Side-chain changes in a minibinder designed against 7,8-dihydroneopterin aldolase

The surface covered by the binder on its target, 7,8-dihydroneopterin aldolase from Alteromonadaceae, comprised a helical stretch bearing a tryptophan and acidic side chains, the loops and strands on either side of it, and a further loop from later in the chain. The binder was a 93-residue miniprotein that met this surface with its first and second helices. All structures and outcomes were computed rather than measured, with the effect of each change judged from the predicted interface.

Target sequence: MDKIHIEGLEVFALIGVYDWEREHQQRLIVDVELCADLSMAAQTDNVDNTLNYAQIAQGIKDFAAKSQFKLIEALASHMVDWLLQSFPMLKKVRLKLSKPDILANAKNVAVEFTKEQTL

Starting binder sequence: SLKEELESLVVVVNKNVARARKAKVFSDDNLTLLKHYYKPLKRGIKKMKKSPDAGKPDVKALIKEAEKLLKELKKVIKDYKKRLEAQKARNHQ

Computed backbone of the complex, before any changes:
Amino acid sequence: MDKIHIEGLEVFALIGVYDWEREHQQRLIVDVELCADLSMAAQTDNVDNTLNYAQIAQGIKDFAAKSQFKLIEALASHMVDWLLQSFPMLKKVRLKLSKPDILANAKNVAVEFTKEQTL
Amino acid sequence: SLKEELESLVVVVNKNVARARKAKVFSDDNLTLLKHYYKPLKRGIKKMKKSPDAGKPDVKALIKEAEKLLKELKKVIKDYKKRLEAQKARNHQ
């Protein structure tokens, strides 16, 4: 299955349970695999036949910026649902959401969700 | 707890200060993020000093660490802002 990768996408969101976490956005990192049939776009060289990855990246940023979830699991799961609902061409989405700044002795902590289109 | 909350904030601020010091490319979003930590860190220190636990050795050490970090954060914000403005000036010539 053909894929578009968006890697290391910086987003800012309210996330976490501490009082200071509810007051201001934190830096998160999104890595996403967008699974779709890209054969028509590859054959025709026509932008109307592919996923607009710039639009998707901006949509992911906006979704995170408007969110008020406490858990990265909840944010990531709802973000995947939103992607599948918003872009019918998607067959499957694999999304990793990282909170790299929260653990002192770890480079990263992340959750990953994979969901298939139901439309 | 109040102690756990300040500890978590110190961790996040340390990592953001470290990232800002190593940065080669500067952004308004990251400057805004750095600035957002100043008031919460200052407030967290004040609350911890007023707590019943303020006299405990581990809490005293945490307060000293957080106070040092607050001074570092202020310097890093100032430096990051200067570097961001210099970057913008070069990119718009």

Each trial altered the best design available at that point, called the template, and was compared with it.

The first trial combined Asn16Arg and His36Arg. Asn16, in the binder's first helix, had hydrogen-bonded to target Asp101, while His36, in the second, had rested against target His24. The pair was of interest because it greatly impaired predicted binding. Arg16 formed a salt bridge with Asp101 but lay near target Arg27, Arg36 stayed against His24, and binder Asn30 lost its hydrogen bond to target Glu10. Repulsion from Arg27 may have contributed, although neither change was tested alone.

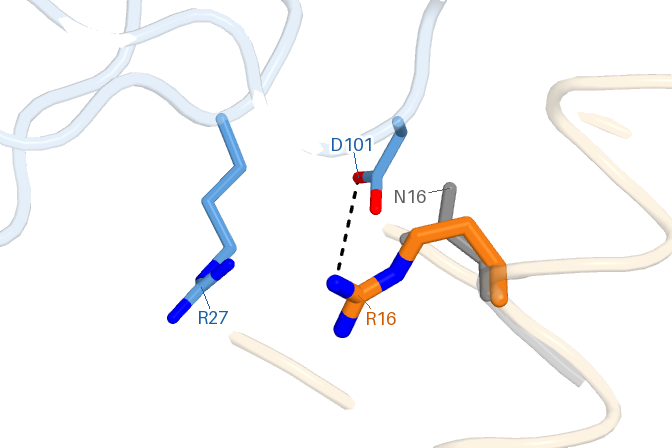
Asn16Arg beside target Arg27 and Asp101, with the old side chain in gray, the new one in orange and target residues in blue. Throughout, dashed lines are the polar contacts of just the one model drawn; some don't hold up in repeat predictions, and the text doesn't count them.

The second trial introduced Lys15Arg and Asp29Phe. Lys15 had donated hydrogen bonds to the target's loop backbone at Pro100, Leu103 and Ala106 and touched Asp101 and Ala104, while Asp29 had contacted target Phe12. The variant's predicted affinity decreased. Arg15 kept those bonds and added one to the Asp101 backbone, but left Ala104, and Phe29 remained on Phe12. Elsewhere, hydrogen bonds from binder Glu5 to the target Trp20 backbone and from binder Asn30 to target Glu10 disappeared, suggesting that the larger side chains disturbed the fit.

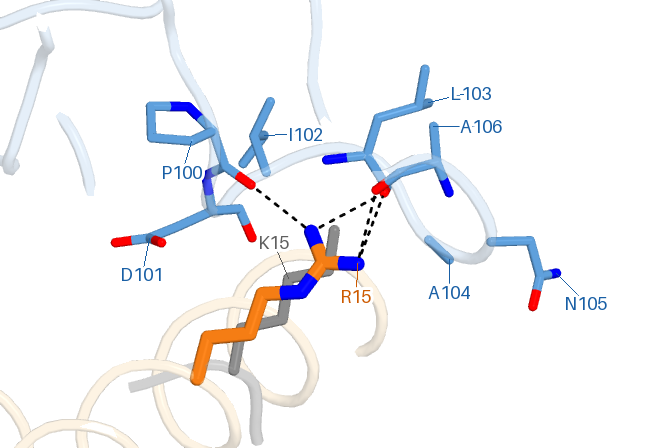
Lys15Arg and the target loop from Pro100 to Ala106.

Lys15Asn was next paired with Pro40Tyr, replacing the loop-binding lysine and a second-helix proline that had only grazed target Trp20, Glu23 and His24. The computed consequence was much weaker binding. Tyr40 packed against those residues and binder His36 gained a hydrogen bond to His24, but binder Ser8 lost its bond to Trp20. Asn15 bonded to the target backbone at Asp101 and Leu103, and was probably too short to span the loop as lysine had.

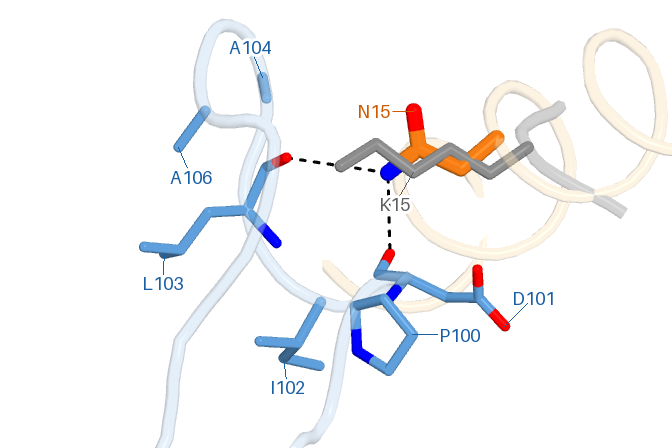
Lys15Asn with target Pro100, Asp101, Leu103 and Ala106.

Asn16His and His36Leu altered the side chains that met target Asp101 and His24, respectively. This combination merited attention because it severely impaired modelled binding. Leu36 still lay against His24, but His16 scarcely reached Asp101, and binder Asp29 and Asn30 lost their contacts with target Phe12 and Glu10. Removal of the asparagine's hydrogen bond was a plausible cause, though position 36 may have shared responsibility.

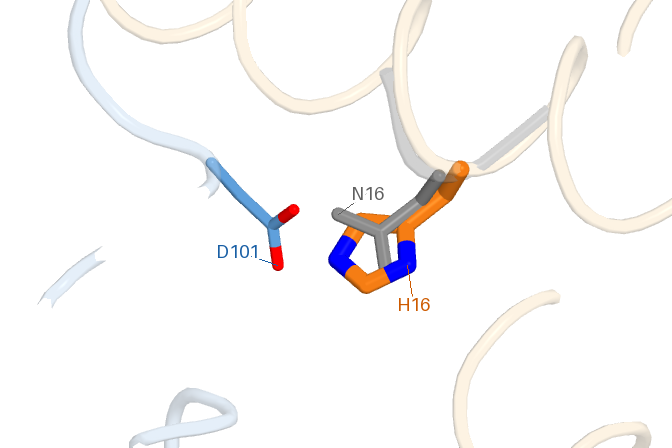
Asn16His next to target Asp101.

Glu5Gln removed the charge from a first-helix residue that had packed against target Tyr18 and Trp20 and bonded to the backbone of Asp19 and Trp20, close to the negative Asp19 side chain. The variant's predicted affinity was essentially maintained, and the change was not adopted. Gln5 lay against Tyr18 and Asp19 and still bonded to the Asp19 backbone, with a backbone hydrogen bond to Trp20 as well. A negative charge therefore seemed dispensable here.

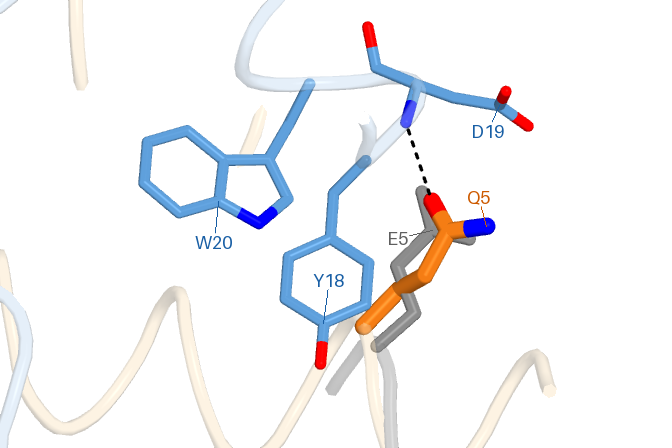
Glu5Gln with target Tyr18, Asp19 and Trp20.

Arg19Gly removed a binder side chain that had formed a salt bridge with target Asp101 while lying against the similarly charged target Arg27. The predicted result was weakened binding. Gly19 made no lasting contact with the target. The salt bridge and packing had presumably outweighed the repulsion, and glycine may also have made the first helix less stable.

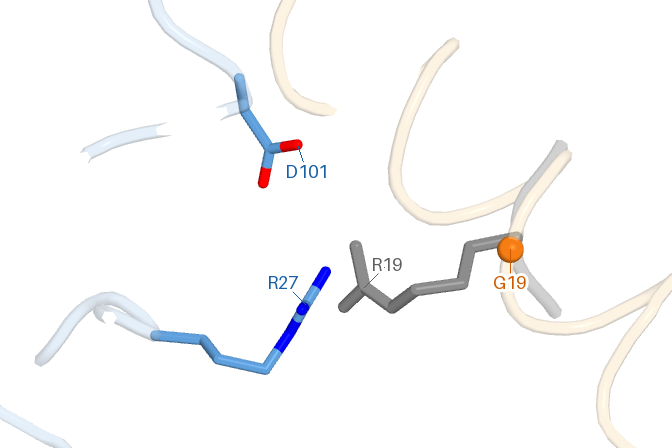
Arg19Gly near target Arg27 and Asp101.

Glu5Arg reversed the charge of the binder residue facing target Tyr18, Asp19 and Trp20. The change was instructive because it impaired predicted binding. Arg5 kept the Tyr18 contact and a backbone hydrogen bond with Trp20, but formed no salt bridge with Asp19 and lost the bond to its backbone. Binder Ser8 also ceased to bond to Trp20. Hydrogen-bond geometry apparently mattered more here than complementary charge.

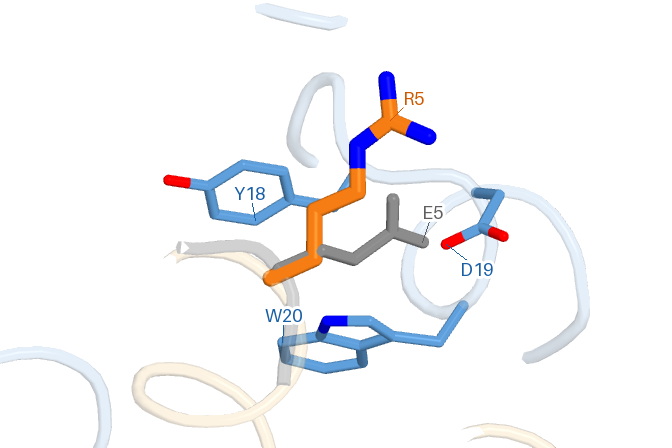
Glu5Arg facing target Tyr18, Asp19 and Trp20.

His36Ala shortened the second-helix side chain that had rested on target His24. The variant's computed affinity increased, and it became the template. Ala36 only brushed His24, while binder Glu5 shifted its packing from target Trp20 to Asp19. These contacts did not readily explain the gain, although a small residue may have let the helix settle more comfortably, consistent with the earlier arginine and leucine variants.

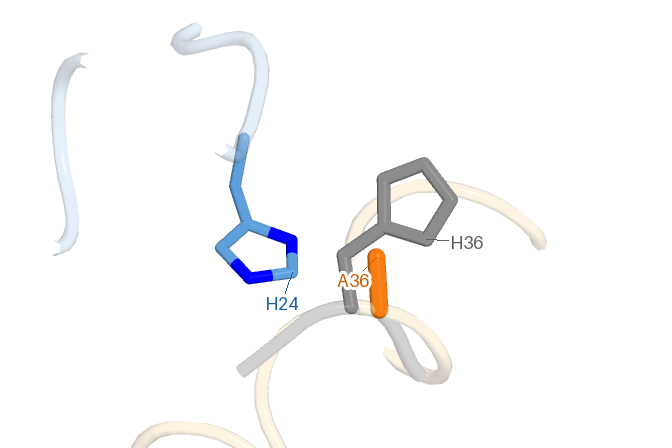
His36Ala beside target His24.

Arg43Leu replaced the second-helix partner in a salt bridge with target Glu23. In the prediction, binding was roughly preserved, and the template was left as it was. Leu43 had no persistent contact with the target, which suggested that the salt bridge contributed little, as is common for ion pairs exposed to water.

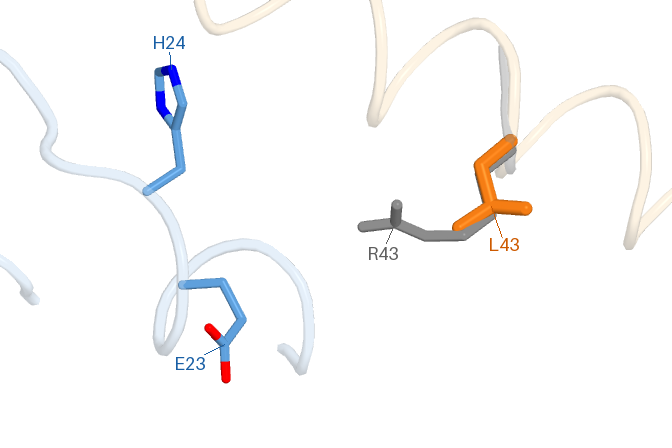
Arg43Leu with target Glu23 and His24.

Val12Pro and Leu33Gln were then made together. Binder Val12 had touched target Trp20, Asp101 and Ile102, and binder Leu33 had touched target Phe12. The pair was notable for leaving predicted binding about where it had been, and was not carried forward. Pro12 lost the Ile102 contact, whereas Gln33 packed against target Phe12 and Gln26 and bonded to the backbone of Gln25 and Arg27. These bonds may have offset the cost of a proline within a helix.

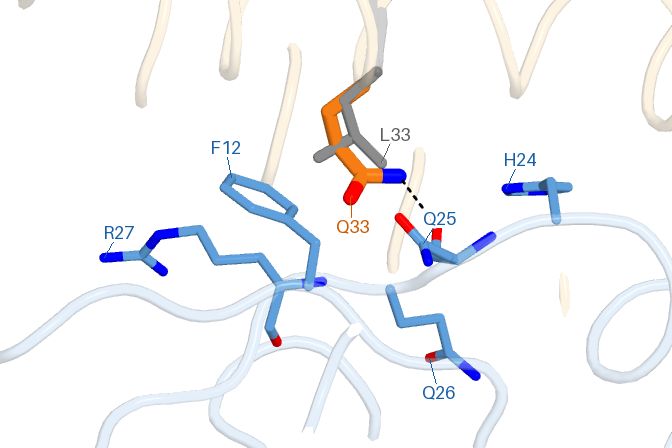
Leu33Gln among target Phe12, Gln25, Gln26 and Arg27.

The next trial combined Glu5Phe with Leu9Val. In the template, Glu5 had contacted target Tyr18 and Asp19 and bonded to the latter's backbone, while Leu9 had lain against target Trp20. The variant's expected affinity fell sharply. Both new residues touched Trp20, but position 5 lost its hold on Tyr18 and Asp19, and binder Val12 parted from target Ile102. The inability of a phenyl ring to make the backbone bond offered one explanation, and the shorter reach of valine another.

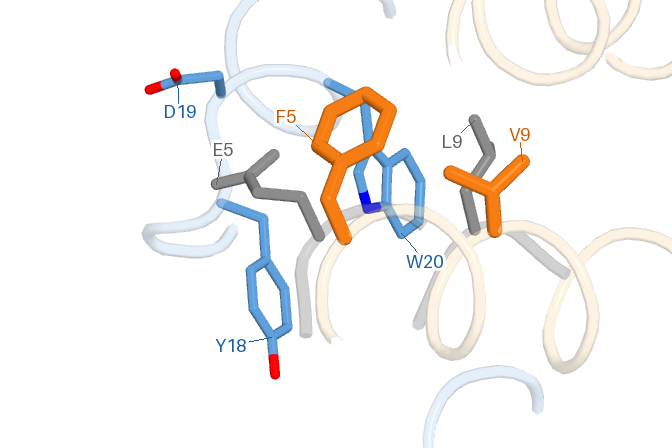
Glu5Phe and Leu9Val with target Tyr18, Asp19 and Trp20.

Leu9Asn, made alone, put a polar amide in place of the leucine against target Trp20. Its modelled consequence was weaker binding. Asn9 still touched the tryptophan, but binder Ser8 lost its hydrogen bond to it, while binder Glu5 and Pro40 gained contacts with target Trp20 and Glu23, respectively. The indole ring was probably better served by a hydrophobic neighbour.

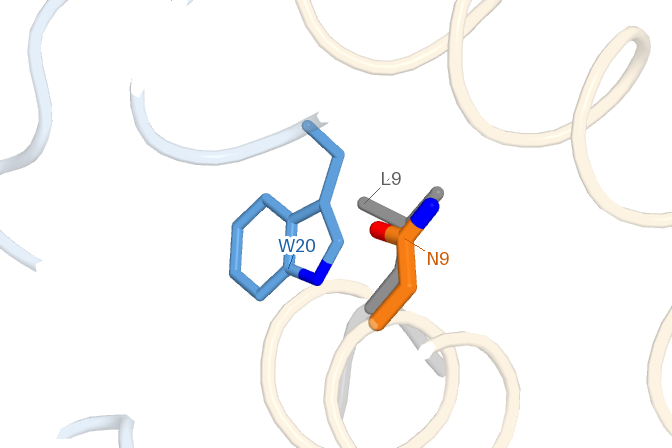
Leu9Asn against target Trp20.

Leu9Ile and Lys15Met changed both the leucine on target Trp20 and the lysine bonded to the target's loop. The pair deserved notice because it impaired computed binding. Ile9 stayed on Trp20, but Met15 merely touched target Asp101, and binder Val12 lost contact with Asp101 and Ile102. Methionine resembles lysine in length but lacks its ammonium group, so the missing backbone bonds were a likely contributor.

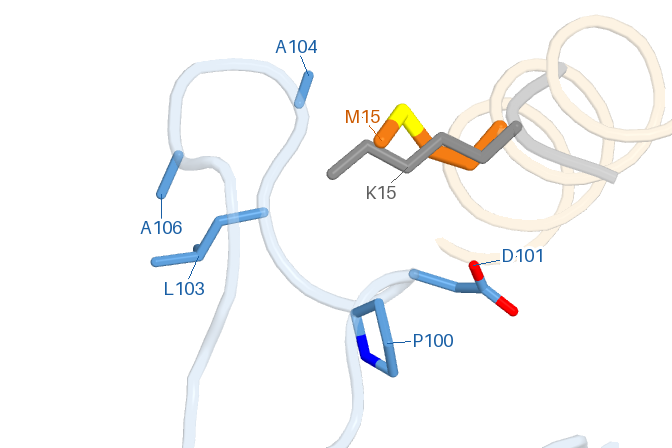
Lys15Met with target Pro100, Asp101, Leu103, Ala104 and Ala106.

Val12Ala was combined with Gly44Phe. The valine had contacted target Trp20, Asp101 and Ile102, whereas the glycine, in the second helix, had no regular partner. The variant's predicted affinity increased, and both changes entered the template. Ala12 touched only Trp20 and binder Lys15 lost its contact with target Ala104, but Phe44 now reached Trp20. Added aromatic packing may have outweighed those losses, although the two changes were not separated.

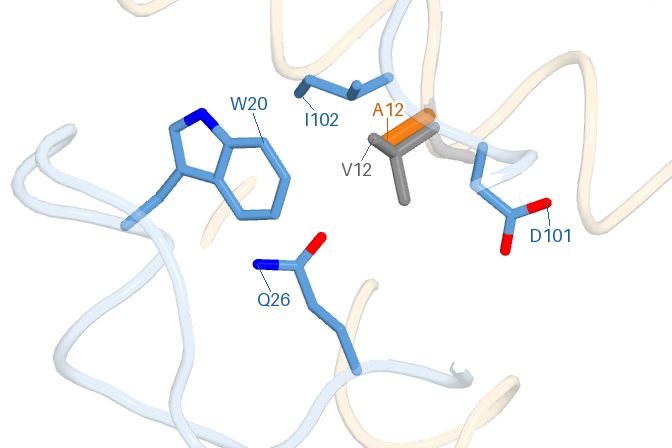
Val12Ala among target Trp20, Gln26, Asp101 and Ile102.

Leu9Phe and Lys15Met again altered the residues meeting target Trp20 and the loop backbone. The predicted effect was greatly weakened binding. Met15 retained only the contact with target Asp101. Phe9 lay against Trp20, but binder Tyr37 and Phe44 no longer did, and binder Arg43 lost its salt bridge with target Glu23. The bulky ring may have displaced the second helix, compounding the loss of the lysine's bonds.

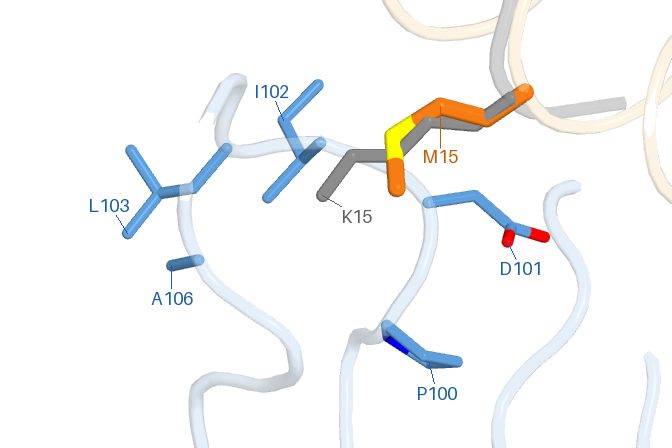
Lys15Met beside target Pro100, Asp101, Ile102, Leu103 and Ala106.

Pro40Thr and Arg43Lys replaced the proline that had skimmed target Trp20, Glu23 and His24 and the arginine paired with Glu23. The combination was of interest because it improved predicted binding, and it became the template. Thr40 packed against those residues and hydrogen-bonded to His24. Lys43 kept the salt bridge while also packing against Glu23, and binder Phe44 gained contact with target Asp19. A closer fit and relief of proline-induced strain were plausible reasons, but neither change could be credited alone.

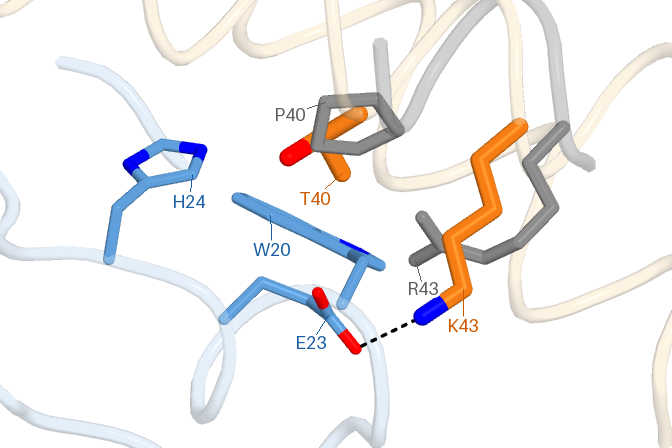
Pro40Thr and Arg43Lys with target Trp20, Glu23 and His24.

This design, carrying Val12Ala, His36Ala, Pro40Thr, Arg43Lys and Gly44Phe, was the best of the series. It was predicted to bind far better than the starting design, and its interface was modelled with confidence.

Final binder sequence: SLKEELESLVVAVNKNVARARKAKVFSDDNLTLLKAYYKTLKKFIKKMKKSPDAGKPDVKALIKEAEKLLKELKKVIKDYKKRLEAQKARNHQ

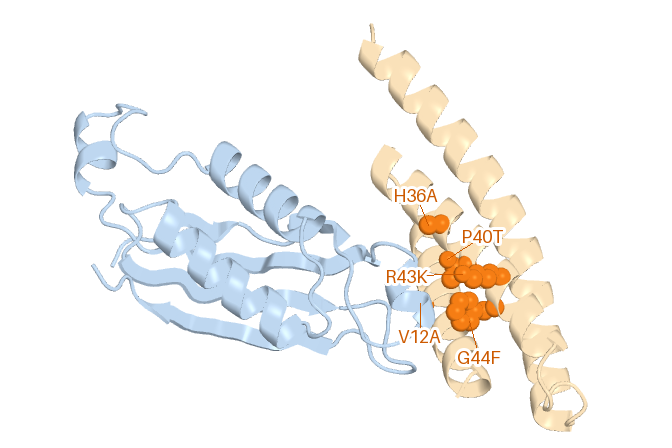
The final complex, with the target in pale blue, the binder in pale orange and side chains differing from the start as orange spheres.

Overall, the predictions favored a binder that surrounded target Trp20 while holding the loop from Pro100 to Ala106 with polar side chains. On the binder's first helix, this meant Lys15 for the loop backbone, Asn16 and Arg19 for target Asp101, and Leu9 and the hydrogen-bonding Ser8 for Trp20. Either glutamate or glutamine at position 5 served to bond to the backbone of target Asp19. On the second helix, they favored a small residue at 36 opposite target His24, an aromatic ring at 44 in combination with alanine at 12, and threonine at 40 in combination with lysine at 43, although the salt bridge at 43 appeared dispensable.

The predictions disfavored arginine at binder position 5, a polar asparagine at 9 and glycine at 19. Every variant that replaced Lys15, Asn16 or Leu9 also fared worse, as did those with phenylalanine at 5 or with arginine or leucine at 36, though most of that evidence came from paired changes.